A tryptophan, set on a helix and flanked by acidic residues, is the most distinctive feature of the site considered here on the target, a KTSC domain-containing protein. Beside it, strands and loops present a mixture of aromatic, aliphatic and polar side chains. The binder is a nanobody.

The target sequence is: MTLYEFNALDEMEQAEAVWDSVFIADREDSEHNILLYQRDAFYIEVYYHKEYNVIRRFRSFSSTEQLNPYLEKMKLKNKF

The starting nanobody sequence is: EVQLVESGGGLVQAGGSLRLSCVASGIRLELRNIAWYRQPPGNERDWVATIWLFIIKYADSVKGRFTVSRDNAKNTLYLQMNSLEPEDTATYYCWDKRTNIWGQGTLVTVSS

Predicted complex (target, then binder):
């Protein structure tokens, strides 16, 4: 599956694509737990609301620059 | 440390119901891909159902009879089993895909 094909899916189809994807890492912002997955040659973030337990959106990208927040978090986890 | 502890198994007559529980520690179940598996006596583990976030999938053999639910406040996953058949006799396990950790299992025996 290409990034373009993923972005053309509806929300349930996107969730099914993530179901088969490889979990990489997580992070959070003020409202969400953000789960990072890898599928084929691209990455998918799942924004899962902390309070209401719903998927708010998917964010997909292929650039490795967008992985930086996760790499820093992984370094901190390994220290503890 | 991640731990999963199943409970609620027992002896029940065919047509009966049971509710299994899986209590987790060391992880937040609401963020995980968690599955129920069962191992019939003398057989391999068979997939029963999986929950990821709010998406739930069932094996064809249990659709319409079994229901998965989750209580996030109690960090507990449930398997409601209705219309039980002798073929449902098994040890039931919960499994966290991310860590590949299994619970100890809970035995369900369905008598005819």
């Amino acid at each position: 599956m290409t990034l373009y094909e993923f972005n053309a899916l509806d929300e349930m189809e996107q969730a099914e694509a993530v179901w088969d994807s490889v979990f990489i890492a997580d992070r959070e912002d003020s409202e969400h737990n953000i789960l990072l997955y890898q599928r084929d040659a691209f990455y998918i973030e799942v924004y899962y609301h902390k309070e209401y337990n719903v998927i708010r959106r998917f964010r997909s990208f292929s650039s490795t620059e967008q992985l930086n927040p996760y790499l820093e978090k992984m370094k901190l986890k390994n220290k503890f | 440390e991640v731990q999963l502890v199943e409970s609620g198994g027992g002896l029940v007559q065919a047509g009966g119901s049971l509710r299994l529980s899986c209590v987790a520690s060391g992880i937040r179940l609401e963020l995980r891909n968690i599955a129920w598996y069962r191992q019939p006596p003398g057989n391999e583990r068979d997939w029963v159902a999986t929950i990821w976030l709010f998406i739930i999938k069932y094996a064809d053999s249990v659709k319409g009879r079994f229901t998965v639910s989750r209580d996030n406040a109690k960090n507990t996953l449930y398997l409601q089993m209705n219309s039980l058949e002798p073929e449902d006799t098994a040890t039931y396990y919960c499994w966290d895909k991310r860590t590949n950790i299994w619970g100890q299992g809970t035995l369900v025996t369905v008598s005819s």

Every structure described, like every gain, loss or absence of change, is a computational estimate rather than a measurement. Residues are numbered sequentially along each chain, not by an antibody scheme. Substitutions are always in the binder, and each trial is compared with the parent sequence, the best design up to that point.

The first trial makes two CDR1 substitutions, E30Y and N33W. Binder E30 only grazes target Y48, K50 and N53, and binder N33 brushes the helical tryptophan, target W19. Under this pair, predicted affinity holds steady. Y30 hydrogen-bonds to target N33 and rests on Y48, and W33 lies against target W19, but binder W52 loses contact with target A15. The gains and the loss may cancel, and neither substitution is kept.

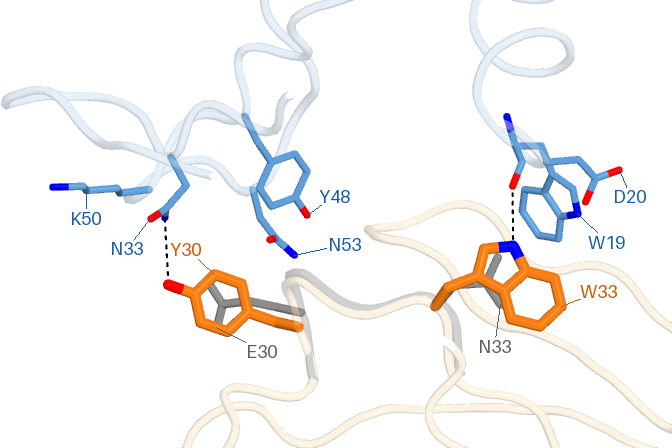
E30Y and N33W beside target W19, N33, Y48, K50 and N53, with old side chains in gray, new ones in orange and target residues in blue. Throughout, dashed lines are the polar contacts of just the one model drawn; some don't hold up in repeat predictions, and the text doesn't count them.

The second trial, L31I, alters a CDR1 leucine that leans on target N33 and Y48. In silico, the variant's affinity is on par with the parent sequence, which is retained. I31 touches target D26, N33 and L35, binder R28 gains a hydrogen bond to target N33, and binder W52 loses target V46. The isomer seems to redistribute contacts without improving them.

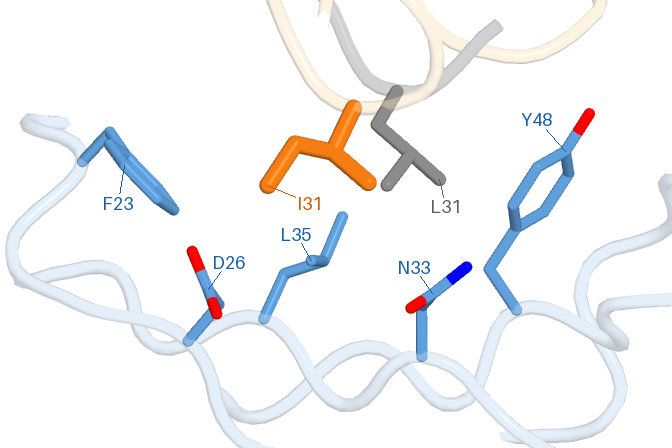
L31I with target F23, D26, N33, L35 and Y48.

The third trial combines L31F, at the same leucine, with F54Y in CDR2, where the phenylalanine contacts target Y48, N53 and V54. The model estimates that binding does not change, and the parent sequence stays. F31 meets target D26, N33 and L35, with a backbone hydrogen bond to Y37, while Y54 lies against target Y48, V54 and I55. Binder N33 and R98 also gain hydrogen bonds to the target backbone. Both rings apparently fit, to no net advantage.

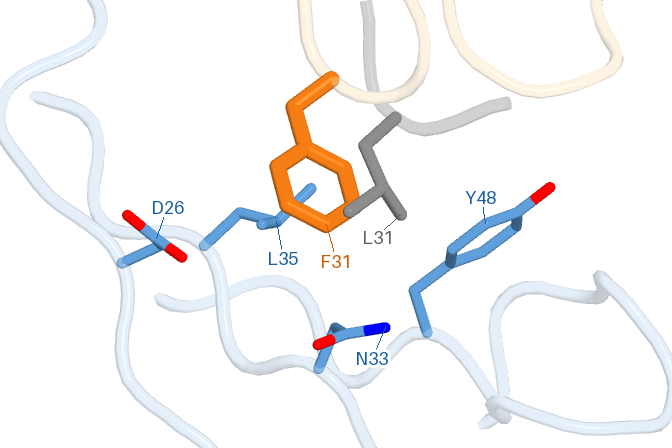
L31F with target D26, N33, L35 and Y48.

The fourth trial, W52F, replaces a CDR2 tryptophan that sits among target A15, V18, W19, Y37 and V46 and hydrogen-bonds to Y37. Under W52F, predicted affinity goes down sharply, and the nanobody cannot be placed reliably. Phenylalanine is smaller and lacks the indole NH, so it probably fills the space between helix and strands poorly while forfeiting the hydrogen bond.

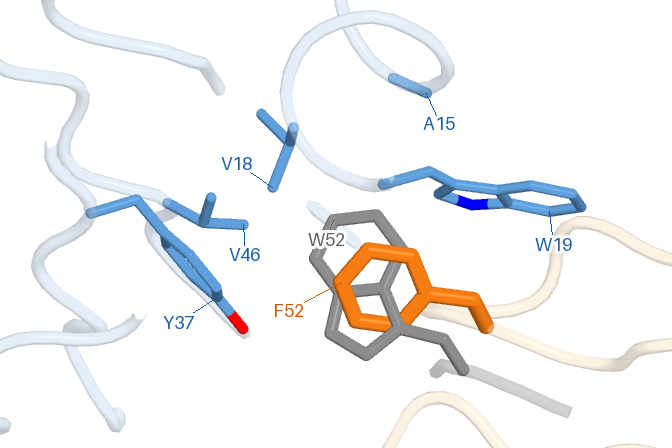
W52F with target A15, V18, W19, Y37 and V46.

In the fifth trial, F54W enlarges the ring that touches target Y48, N53 and V54. The variant's computed affinity declines relative to the parent sequence. No dependable complex emerges to explain this, although an indole may be too bulky beside the target loop.

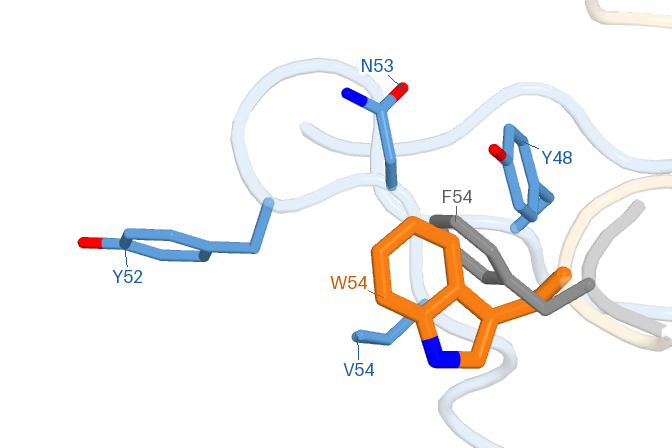
F54W with target Y48, Y52, N53 and V54.

The sixth trial pairs W52I with F54Y, changing the residues that face target W19 and Y37 on one side and Y48 on the other. The model estimates greatly diminished binding and finds no convincing arrangement. Since Y54 is tolerated in the third trial, losing the tryptophan is the likelier cause.

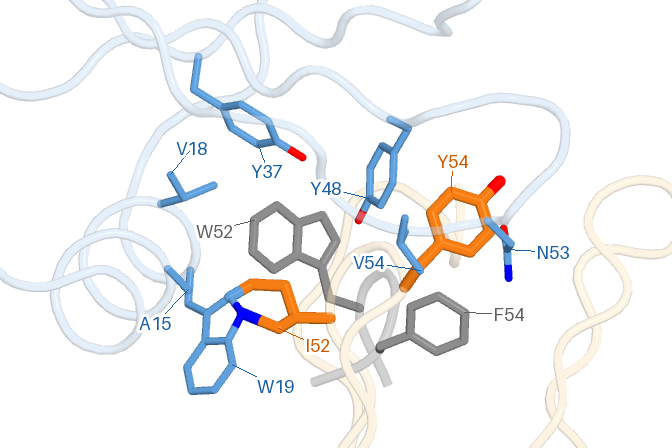
W52I and F54Y with target W19, Y37, Y48, N53 and V54.

The seventh trial introduces K57F in CDR2 and R98M in CDR3. K57 forms a salt bridge with target E16 and lies along W19, while R98 pairs with target D26 and rests on F23. Under these substitutions, expected affinity drops steeply, leaving the binding mode uncertain. Removing positive partners from two target carboxylates is plausibly costly, but their shares cannot be separated.

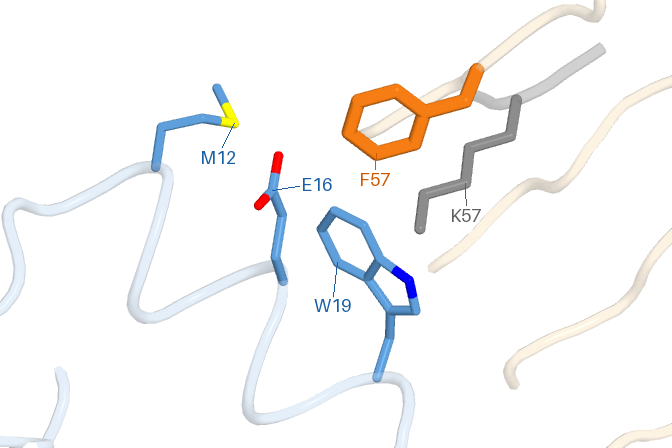
K57F with target M12, E16 and W19.

The eighth trial joins I34M, at a position without stable target contact, to W52F, at the tryptophan bonded to target Y37. In silico, affinity falls far below that of the parent sequence, with no trustworthy pose. W52F alone behaves similarly, so methionine evidently offers no rescue.

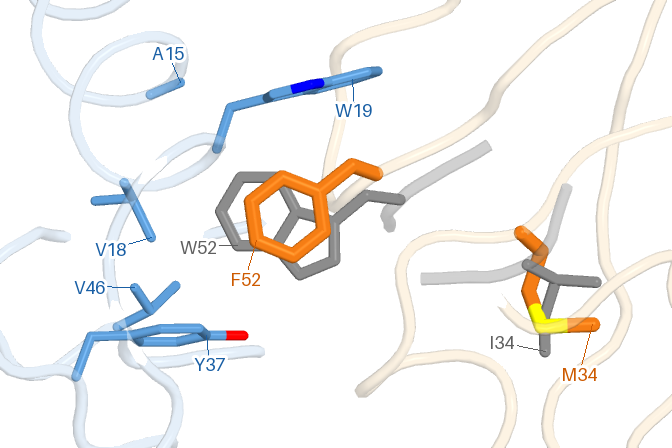
W52F and I34M with target A15, V18, W19, Y37 and V46.

The ninth trial, L53V, shortens a CDR2 leucine nestled against target L35, Y48 and I55. The model estimates a large loss of binding and cannot settle on a complex. Valine, shorter and branched nearer the backbone, probably fails to reach into this hydrophobic patch.

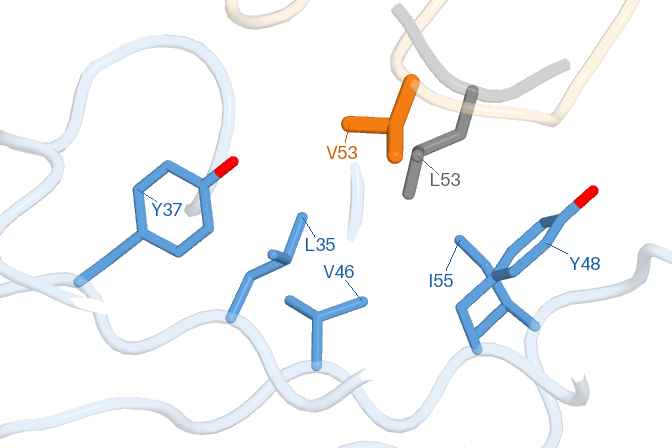
L53V with target L35, Y37, V46, Y48 and I55.

The tenth trial makes R28Q and L31F. R28 skims target N33, whereas L31 presses on target N33 and Y48. Under this combination, predicted affinity goes down greatly, and the new contacts are unresolved. The earlier tolerance of F31 casts suspicion on R28Q, but F31 is accompanied there by Y54, so either substitution could be responsible.

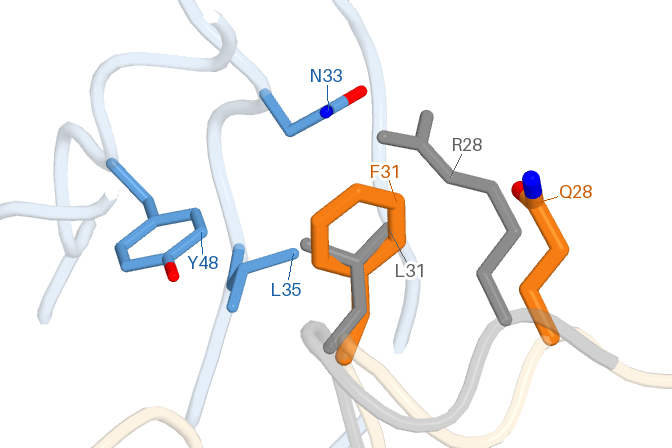
L31F and R28Q with target N33, L35 and Y48.

In the eleventh trial, W52Y and F54D replace the rings lying against the target helix and against target Y48, N53 and V54, respectively. Computed affinity declines severely relative to the parent sequence, without a well-defined pose. Tyrosine may be no better a stand-in for the indole than phenylalanine, and aspartate may add the cost of burying a charge.

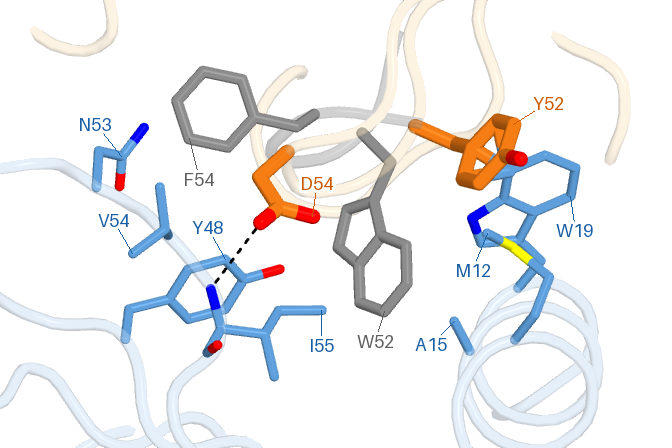
W52Y and F54D with target A15, W19, Y48, N53 and V54.

The twelfth trial, K97I, changes a CDR3 lysine in only glancing contact with target W19. The model estimates much weaker binding and gives no reliable placement. So slight a contact does not explain the result; the lysine may support the loop's shape or complement nearby acidic target residues.

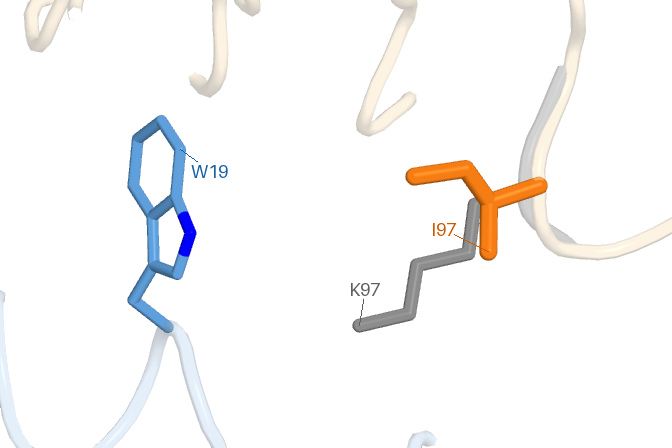
K97I, laid onto the earlier design's pose, with target W19.

The thirteenth trial, still on the starting sequence, makes E30R and N33W. The glutamate lightly touches target Y48, K50 and N53, and the asparagine target W19. Under this pair, predicted affinity goes up substantially, and the variant becomes the parent sequence. R30 hydrogen-bonds to target N33, N53 and the backbone of H49 while lying along Y48 and K50. W33 rests on target W19, and binder W52 loses target V46. The first trial differs only in having tyrosine at position 30, so arginine makes the difference, probably through its reach and multiple hydrogen-bond donors. Whether it needs W33 alongside is not isolated.

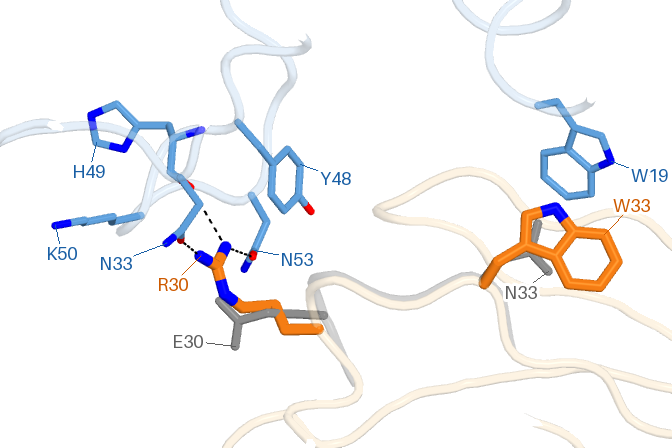
E30R and N33W with target W19, N33, Y48, H49, K50 and N53.

The fourteenth trial applies L31F and R98W, at the leucine touching target N33 and Y48 and the arginine engaging target F23 and D26. In silico, affinity declines sharply from the new parent sequence, and no clear pose is found. Both trials that replace R98 fare badly, suggesting a preference for its charge or shape, though neither changes it alone.

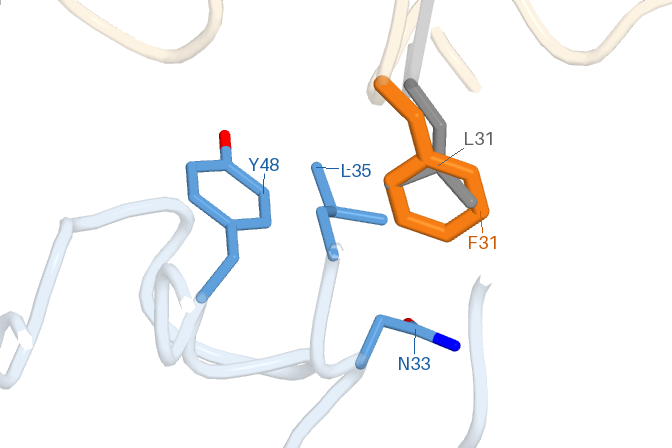
L31F with target N33, L35 and Y48.

The fifteenth trial makes L53I and I55V in CDR2. In this parent sequence, binder L53 contacts target Y48 and I55, and binder I55 contacts target W19. The model estimates heavily diminished binding, with the complex left undetermined. Both positions stay hydrophobic, so the loss likely reflects side-chain shape or size.

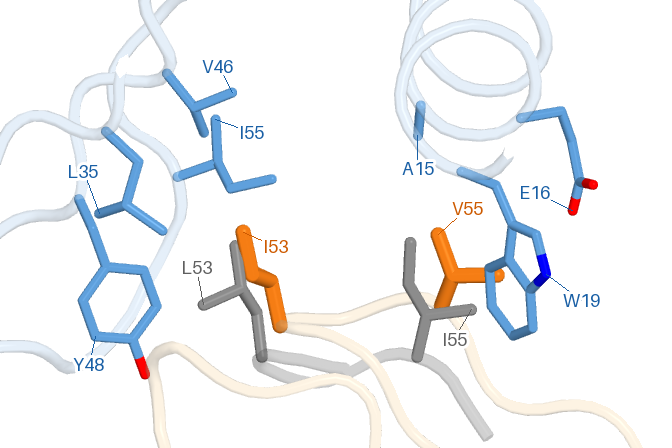
L53I and I55V with target W19, L35, V46, Y48 and I55.

The sixteenth trial combines R32H with F54N. R32 has no persistent target contact, and F54 now rests on target I55. Under these substitutions, modelled affinity goes up, and both are carried forward. H32 likewise makes no steady contact, while N54 touches target Y48. Elsewhere, binder W52 regains target V46, binder R70 hydrogen-bonds to target Y48, and binder K97 to the backbone of target W19. A small neutral residue at 54 may let its neighbours settle more closely, although an indirect effect of H32 is also possible.

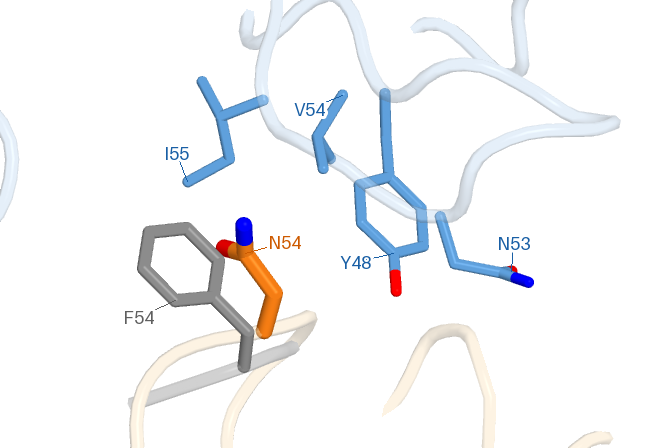
F54N with target Y48, N53, V54 and I55.

The seventeenth trial introduces W52V and L53D. W52 now spans target A15, V18, W19, Y37, V46 and I55, and L53 covers target L35, Y48 and I55. The variant's computed affinity lies far below that of the parent sequence, with no credible pose. Removing the indole while directing a carboxylate at nonpolar residues presumably dismantles the hydrophobic centre of the interface.

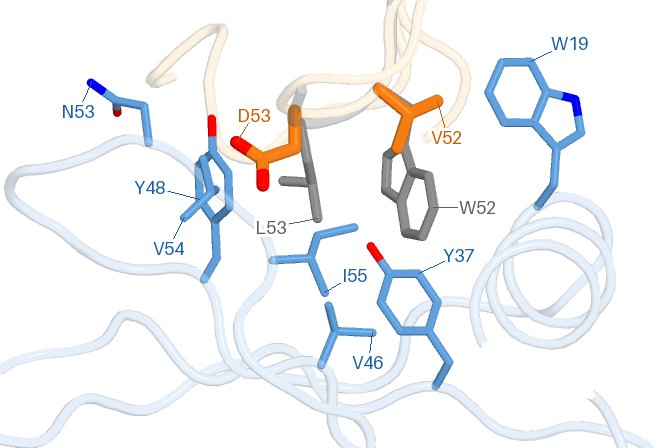
W52V and L53D, laid onto the earlier design's pose, with target W19, Y37, V46, Y48 and I55.

The eighteenth trial pairs W33L, at the ring against target W19, with L53I, at the leucine against target L35, Y48 and I55. The model estimates diminished binding, so neither is kept. L33 still touches target W19, but I53 exchanges target L35 for V54. Binder N54 and R70 lose target Y48, while binder R30 gains a backbone hydrogen bond to it and binder I55 reaches target M12. Less coverage of the target tryptophan, the shift at 53, or both could account for the decline.

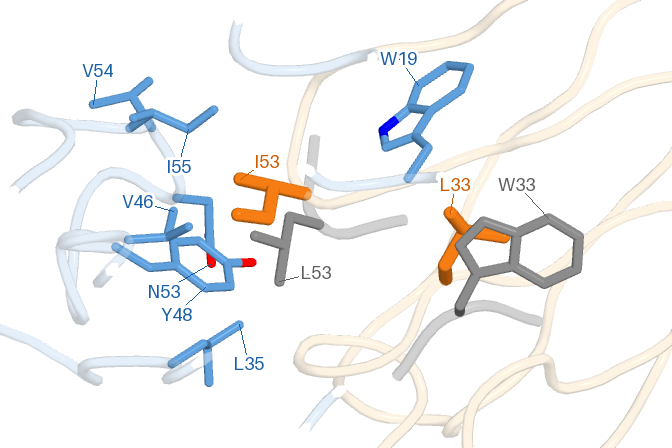
L53I and W33L with target W19, L35, Y48, V54 and I55.

The nineteenth trial, T50M, replaces a CDR2 threonine that abuts target W19. Under T50M, predicted affinity goes up, and the substitution is adopted. M50 keeps that contact, binder L31 gains target L35, and binder I55 gains target M12. Binder N54 leaves target Y48, and the salt bridge from binder R98 to target D26 is lost. The flexible, sulfur-bearing methionine probably suits the indole face better than the short, polar threonine.

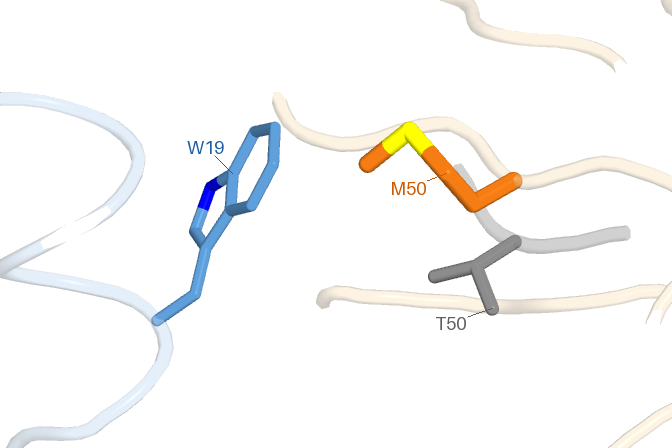
T50M with target W19.

This variant is the best design overall. It carries E30R, R32H, N33W, T50M and F54N, and is predicted to bind far better than the starting nanobody.

Its sequence is: EVQLVESGGGLVQAGGSLRLSCVASGIRLRLHWIAWYRQPPGNERDWVAMIWLNIIKYADSVKGRFTVSRDNAKNTLYLQMNSLEPEDTATYYCWDKRTNIWGQGTLVTVSS

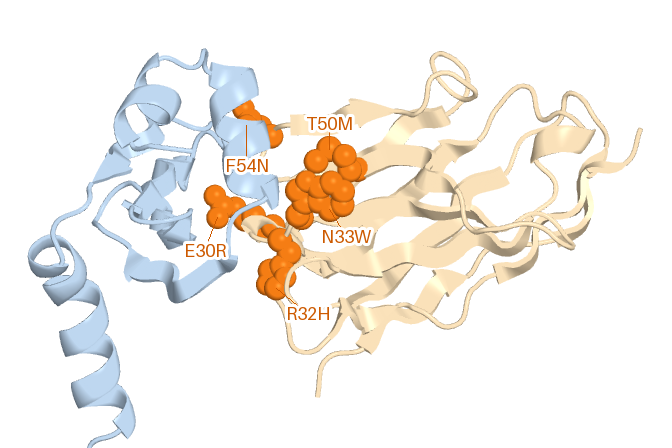
The whole final complex, with the target in pale blue, the binder in pale orange and side chains that differ from the start as orange spheres.

Taken together, the predictions favor a closely fitted hydrophobic centre. Binder position 52 calls for tryptophan, which bridges helix and strands and hydrogen-bonds to target Y37, and position 53 for leucine against target L35, Y48 and I55. Target W19 is best surrounded by sizeable nonpolar surfaces, supplied by binder W33, M50, I55 and the stem of K57. Around this centre the predictions favor long basic side chains: above all R30, bonding to target N33, N53 and the nearby backbone, then K57 opposite target E16 and K97 at the backbone of target W19. R98 on target F23 also seems worth keeping, although its salt bridge appears dispensable.

The predictions disfavor smaller residues at 52, β-branched or acidic residues at 53, and hydrophobic replacements for the basic residues at 57, 97 and 98, though several of these preferences rest on paired substitutions. Position 54 accepts asparagine but fares worse with tryptophan, and extra aromatic bulk at 30 or 31 brings no computed benefit in the combinations tried.